Scientist: The target is a PIG-L family deacetylase from unclassified Candidatus Latescibacteria.

Target sequence: MKIEDLVDRVLVFAAHPDDEIIGCGGTLARLSEAGKAVYVATYTYGATAARSKEEQDKMKQRRKKETEVTDKILGVKERVILDKPSQGVTNDRQTYQETIRLIRYYKPDLILTHSKDTHKDHNAIKGIVPGAAYQAAEEIMEKELGKRWHTPNVWLFEIIRGFGEYSFCVDITNTFEKKVEAMKAQVSQQRTDFLSGLIQRITGRAVIRGADIGVKYAEAFKKIDTYPTPL

Starting nanobody: EVQLVESGGGLVQTGDSLRLSCAASGSISDFLFTAWFRQAPGKQRELVARVILETTIEYADFAKVRFTISRDTAKQTVYLQMSSLRPEDTAVYYCAVRGDGQIYWGQGTQVTVSS

The two are predicted to dock like this:
Amino acid sequence: MKIEDLVDRVLVFAAHPDDEIIGCGGTLARLSEAGKAVYVATYTYGATAARSKEEQDKMKQRRKKETEVTDKILGVKERVILDKPSQGVTNDRQTYQETIRLIRYYKPDLILTHSKDTHKDHNAIKGIVPGAAYQAAEEIMEKELGKRWHTPNVWLFEIIRGFGEYSFCVDITNTFEKKVEAMKAQVSQQRTDFLSGLIQRITGRAVIRGADIGVKYAEAFKKIDTYPTPL
Amino acid sequence: EVQLVESGGGLVQTGDSLRLSCAASGSISDFLFTAWFRQAPGKQRELVARVILETTIEYADFAKVRFTISRDTAKQTVYLQMSSLRPEDTAVYYCAVRGDGQIYWGQGTQVTVSS
Repeated sequence: MKIEDLVDRVLVFAAHPDDEIIGCGGTLARLSEAGKAVYVATYTYGATAARSKEEQDKMKQRRKKETEVTDKILGVKERVILDKPSQGVTNDRQTYQETIRLIRYYKPDLILTHSKDTHKDHNAIKGIVPGAAYQAAEEIMEKELGKRWHTPNVWLFEIIRGFGEYSFCVDITNTFEKKVEAMKAQVSQQRTDFLSGLIQRITGRAVIRGADIGVKYAEAFKKIDTYPTPL
Repeated sequence: EVQLVESGGGLVQTGDSLRLSCAASGSISDFLFTAWFRQAPGKQRELVARVILETTIEYADFAKVRFTISRDTAKQTVYLQMSSLRPEDTAVYYCAVRGDGQIYWGQGTQVTVSS
């Protein structure tokens, strides 16, 4: 069964604008090419350490423009940026409720988000999104947070720390070039020696995951059982 | 169907302040965003400011210092406070909300800033 047969609307929750490219960019492009609605919510602009507020604002605008380019490449229909401080995303009531409101607004049949990782923003979001997806399906605070919505599929993607165990892979052979193109469009992320090897790392991981399922390139995911469906 | 009615536009002089209002027929808390856009003659419609999920405010660069978006949820109204107005702010200003998979637009209100 192909992923396109299971999904009409995908909603990604990512900490920083490039996380969704690294974690699931090939999958997003594949769904978009199949005519599915792809939405992305990022909690931050990814504008890290700056010497002044003015420099930080310039970085936010630069990252926003880069994201508009990558959204066109991957076929993202709409992106929402919540402007949380980079390295300051926390598992708090406001962020939790915002996540529920986004789920209820977009009504996804698939949510993609972070697995446990070394970055504190990634771990905060991992701590928020599965619970928010569960709560979004409950008849709770509908006047304040929108009409309830059940998302049948919640999958975690890998970024920094690769999976030791995962549930399945998605074949991205036909969209891997779009994943790389989108990553290269993050020009502000390409200027250090740390980032010069990023294309090599995402390529190597995609090859390894592809080999696991007998294709050239793949992306791995963990499935979460977030809500039992009553019979 | 969402109905949006703007008011508060008019002719003002450089340096003046003006407050635009947008009354919504539904609950503004239900929208992904509530926003102001503007369109000057011969130009494309552009974002001025928006409130996302009642908590996140985004301003266009030209508006960051001089304009303030706000909301009154009891009156279902969105405001745009404009100060230190300049001739280049001359445009039709549109209220917009994002709901039900689409953007709803008001009819617009003209703001004209004379030198």

All structures and changes in binding here are computed predictions, not laboratory measurements.

With residues numbered sequentially along each chain, the first step is D30Y/T56K/E58L/D100S in the binder. How does it fare?

Colleague: It ranks lower than the start. Beforehand, T56 in CDR2 hydrogen-bonds to the backbone of target L82 and E58 forms a salt bridge with target K64, while D30 and D100 only graze the surface. The variant has no reliable pose. Leucine cannot keep that salt bridge, a plausible cost, but the four effects cannot be separated.

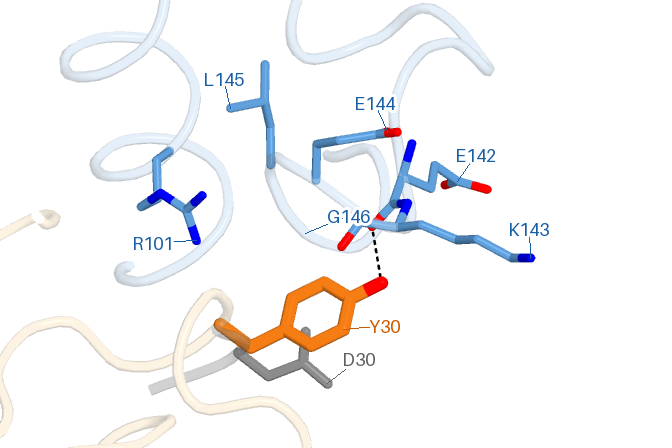
D30Y near target R101 and E142 to G146, with the old side chain gray, the new one orange and target residues blue. In every panel, a dashed line is a polar contact in that particular model; the text follows the consensus of the predictions, so the two can differ.

Scientist: What about L53Y in CDR2?

Colleague: That also ranks lower than the start. L53 nestles against E98, R101 and L102 on a target helix, with a backbone hydrogen bond to that arginine. The tyrosine's placement is uncertain, but its larger, rigid ring may fit poorly there.

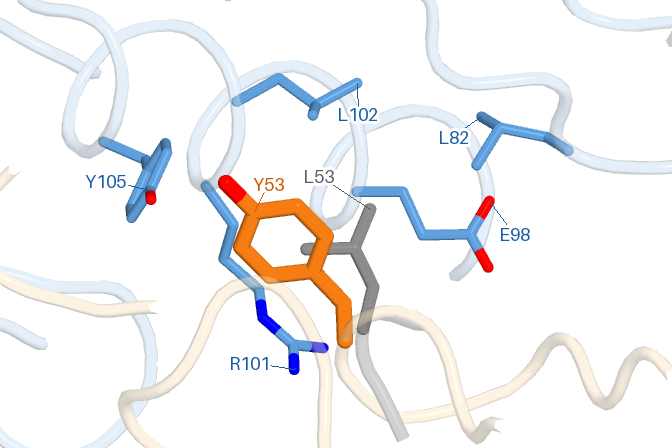
L53Y overlaid on the earlier pose, with target L82, E98, R101, L102 and Y105.

Scientist: And L32S in CDR1?

Colleague: It is inferior to the start by the score. L32 rests against target V80 and Y105. No dependable pose emerges with serine, which is probably too small and polar to cover that hydrophobic patch.

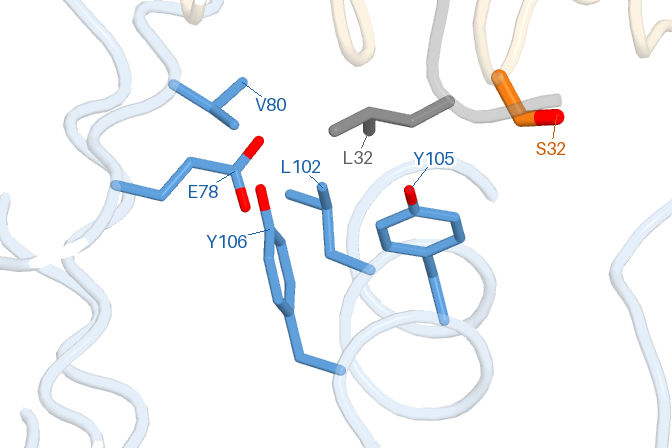
L32S beside target E78, V80, L102, Y105 and Y106.

Scientist: How does G101R in CDR3 do?

Colleague: It ranks higher and becomes the current lead. The glycine only brushes target Y105, and the arginine makes no consistent contact with the target, so the contacts do not explain the gain.

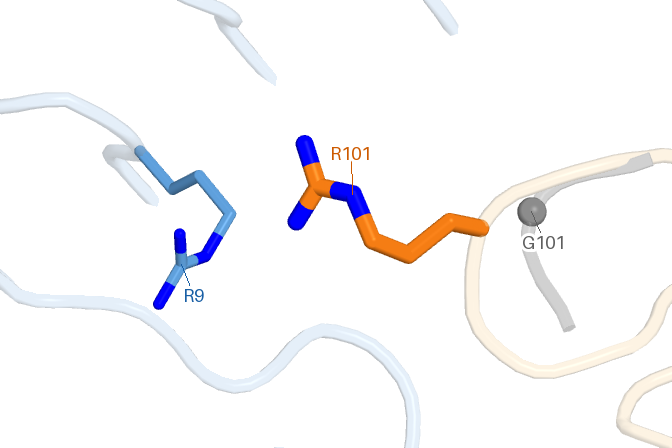
Binder G101R with target R9.

Scientist: What happens with L32K/F33H/T56K/Y59E, across CDR1 and CDR2?

Colleague: The design ranks far lower than the current lead. In the lead, L32 lies against target Y105 and Y106 and T56 holds target L82, while F33 and Y59 contact little. The variant cannot be placed with confidence. Putting charged lysines at two packed positions may be costly, though no substitution can be singled out.

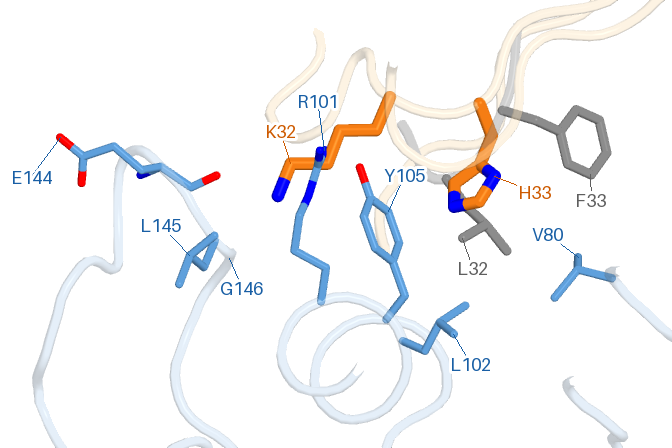
L32K and F33H overlaid on the earlier pose, with target residues including V80, L102 and Y105.

Scientist: And F33Y alone?

Colleague: This is superior by the score and joins the current lead. F33 in CDR1 scarcely reaches E78 on a target strand, whereas tyrosine hydrogen-bonds to it. The added hydroxyl likely helps by giving the carboxylate a partner while preserving the ring.

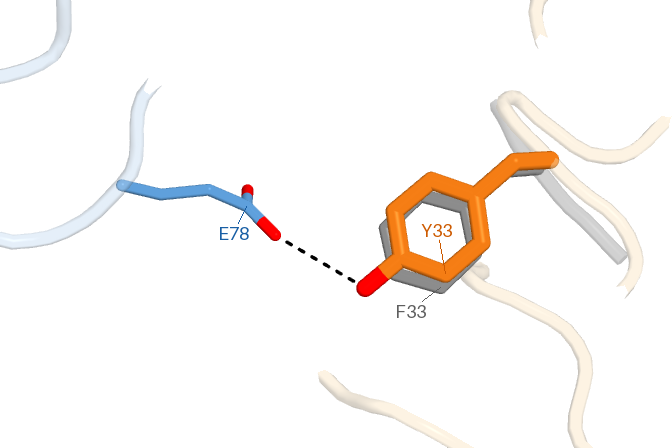
F33Y beside target E78.

Scientist: What does F31I do in the same loop?

Colleague: It ranks higher and is carried forward. The backbone hydrogen bond at this position switches from target Y105 to target R101. Binder D30 gains packing with target Y105 and a salt bridge to target K107, and binder L32 regains target V80. Two hydrogen bonds disappear: binder S29 to target R101, and binder Y33 to target E78. Isoleucine seems to let the loop settle differently.

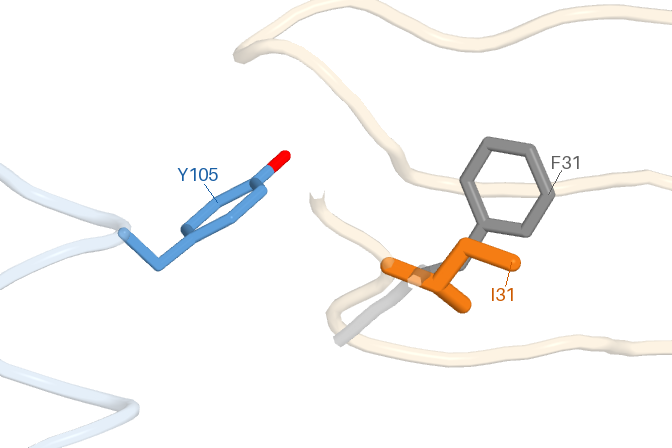
F31I beside target Y105.

Scientist: How about R50Q/T55L/T56F/R98I?

Colleague: By the score, it is far inferior to the current lead. All four original residues make polar contacts. In CDR2, R50 and T56 hydrogen-bond to the target backbone at R79 and L82, and T55 to target E98. In CDR3, R98 forms a salt bridge with target E78 and a hydrogen bond with target Y105. The new pose is unresolved, but the mostly hydrophobic replacements probably dismantle this network.

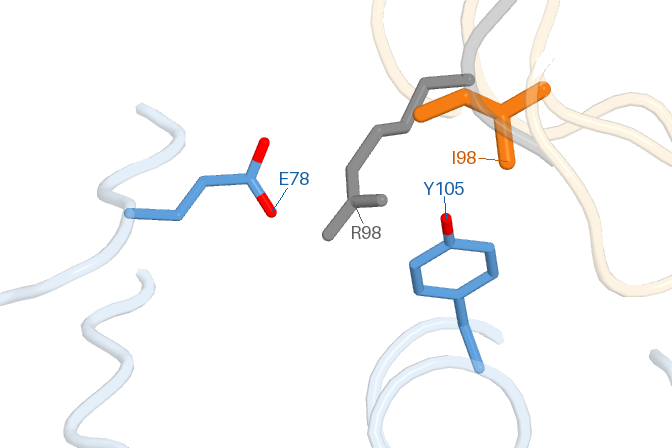
R98I overlaid on the earlier pose, with target E78 and Y105.

Scientist: Where does D30N/Y59A/R98I/D100N land?

Colleague: It ranks far lower than the current lead, with no trustworthy pose. The substitutions remove the charges that pair binder D30 with target K107 and binder R98 with target E78, while Y59 and D100 have only glancing contacts to lose. R98I recurs from the previous step, making it a suspect, but it is not isolated.

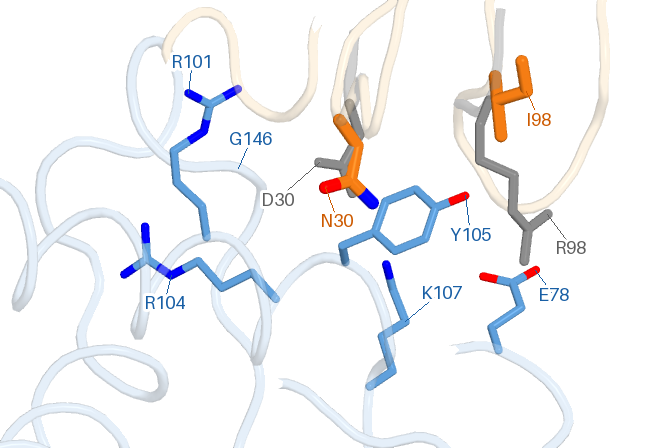
D30N and R98I with target E78, R101, R104, Y105, K107 and G146.

Scientist: And R98S by itself?

Colleague: It ranks lower, so the current lead stands. Serine still hydrogen-bonds to target Y105, but gives up arginine's packing against that ring and its salt bridge to target E78. Binder D30 also loses its packing with target Y105. These losses apparently outweigh a new contact between binder R101 and target Y106.

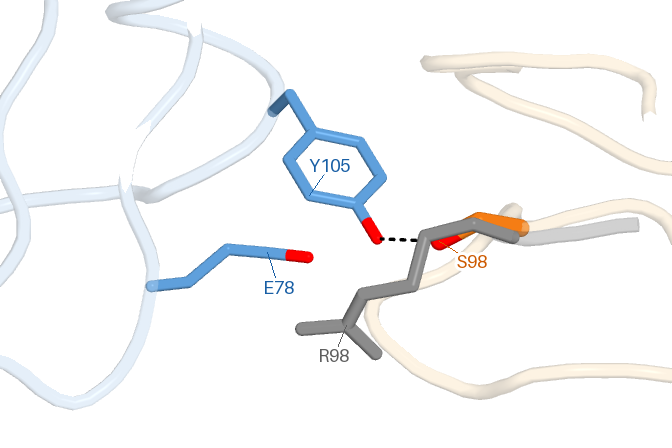
R98S beside target E78 and Y105.

Scientist: What comes of L32D?

Colleague: The result is far inferior by the score. In the current lead, L32 covers target V80, Y105 and Y106. The variant's position is uncertain, but burying a carboxylate there should be unfavorable. Together with serine and, less directly, lysine, this suggests a need for a hydrophobic side chain.

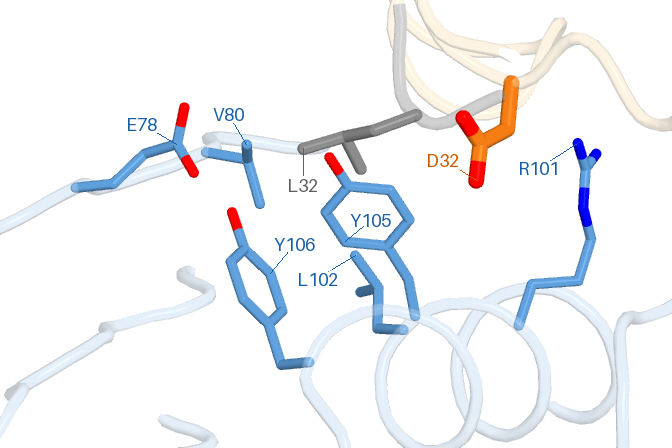
L32D overlaid on the earlier pose, with target residues including E78, V80, Y105 and Y106.

Scientist: What about R101Y in the binder's CDR3?

Colleague: It ranks lower than the current lead. There, the arginine makes a backbone hydrogen bond with target Y105 and leans on target K107, despite the like charge of target R9 nearby. Tyrosine instead packs against target Y106 and bonds to its backbone. Removing the possible repulsion seemingly does not repay that exchange.

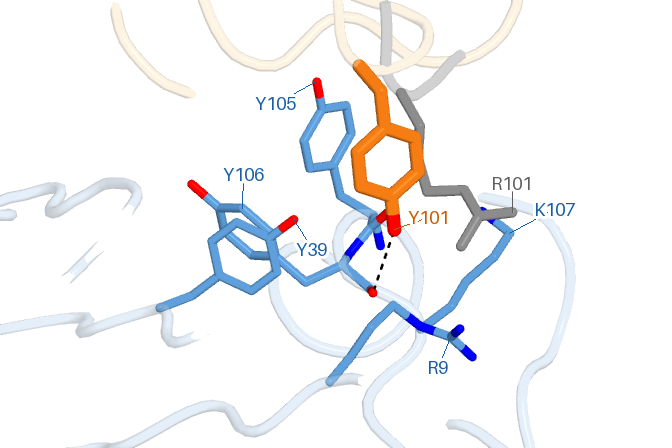
Binder R101Y with target R9, Y39, Y105, Y106 and K107.

Scientist: And I52T in CDR2?

Colleague: That ranks far lower and yields no reliable pose. I52 only skims target V80, I81 and L82, so direct contacts hardly explain such a drop. It may support the shape of the loop.

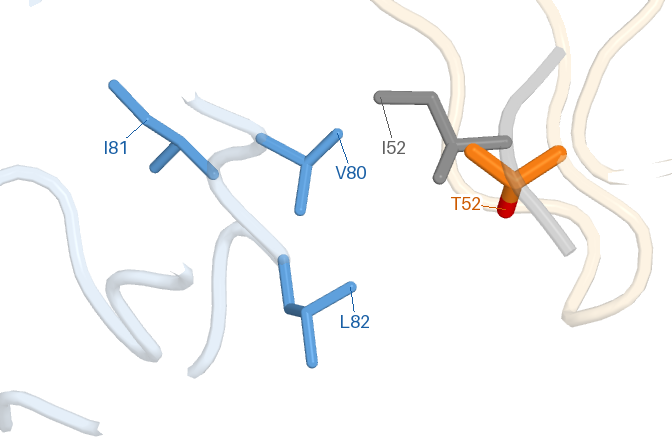
I52T overlaid on the earlier pose, with target V80, I81 and L82.

Scientist: How does L53A compare?

Colleague: It is far inferior to the current lead by the score. The variant cannot be confidently positioned, but a methyl group presumably leaves empty the space leucine fills against target E98, R101 and L102. Since tyrosine also ranks lower, size and shape both appear to matter.

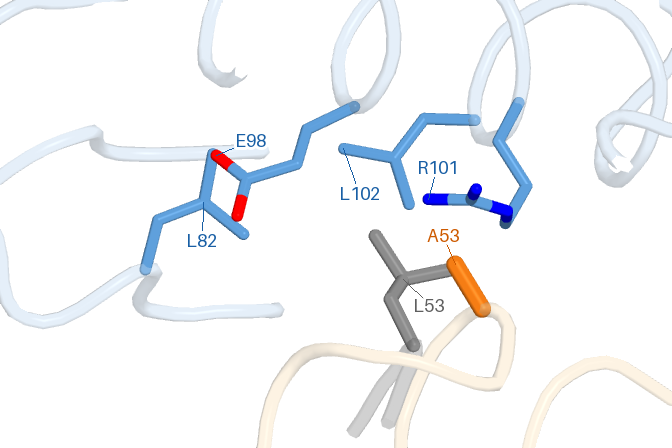
L53A beside target L82, E98, R101 and L102.

Scientist: What does D30N/E54D/R98S/G99A give?

Colleague: It ranks higher and becomes the current lead. N30 gives up the salt bridge to target K107, but hydrogen-bonds to the backbone of target R104 and packs against target G146 as well as Y105. D54 retains the salt bridge to target R101. S98 keeps only the hydrogen bond to target Y105, which A99, like the glycine, hardly touches. Binder R101 gains packing with target Y106.

R98S ranks lower alone, and D30N appears in an earlier lower-ranking set, so context seems important. The new N30 contacts may contribute, but the gain belongs to the combination.

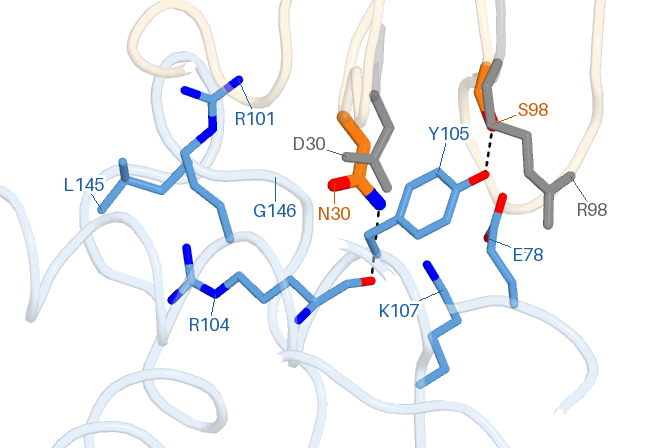
D30N and R98S with target residues including E78, R104, Y105, K107 and G146.

Scientist: Which design is best overall?

Colleague: This one, carrying D30N/F31I/F33Y/E54D/R98S/G99A/G101R. It ranks far higher than the start, and its predicted interface is moderately confident.

Final sequence: EVQLVESGGGLVQTGDSLRLSCAASGSISNILYTAWFRQAPGKQRELVARVILDTTIEYADFAKVRFTISRDTAKQTVYLQMSSLRPEDTAVYYCAVSADRQIYWGQGTQVTVSS

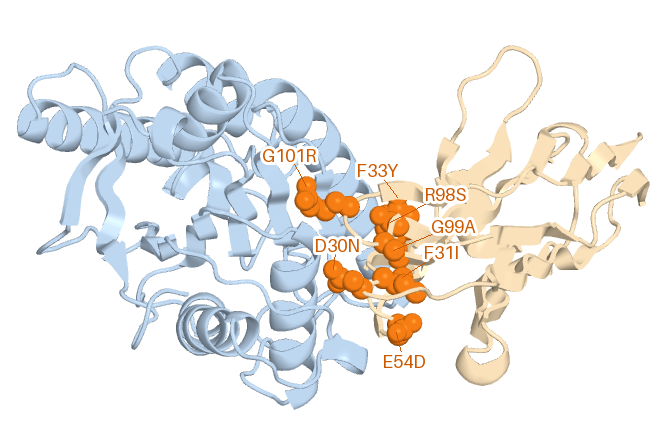
The final complex, with the target pale blue, the binder pale orange and side chains that differ from the start as orange spheres.

Scientist: So what does this target want from a binder?

Colleague: The predictions favor leucine-sized hydrophobic side chains at binder position 32, against target V80, Y105 and Y106, and at 53, against target E98, R101 and L102. Around them, the favored design uses small polar residues for hydrogen bonds: N30 and T56 to the target backbone, T55 to target E98 and S98 to target Y105. Its acidic D54, E58 and framework D61 pair with target R101, K64 and K65 respectively, though none is tested alone.

The predictions also favor isoleucine at binder positions 31 and 52, tyrosine at 33 and arginine at 101. They disfavor polar or charged residues at 32, alanine or tyrosine at 53, threonine at 52, R98S on its own, and replacing several hydrogen-bonding side chains with hydrophobic ones at once.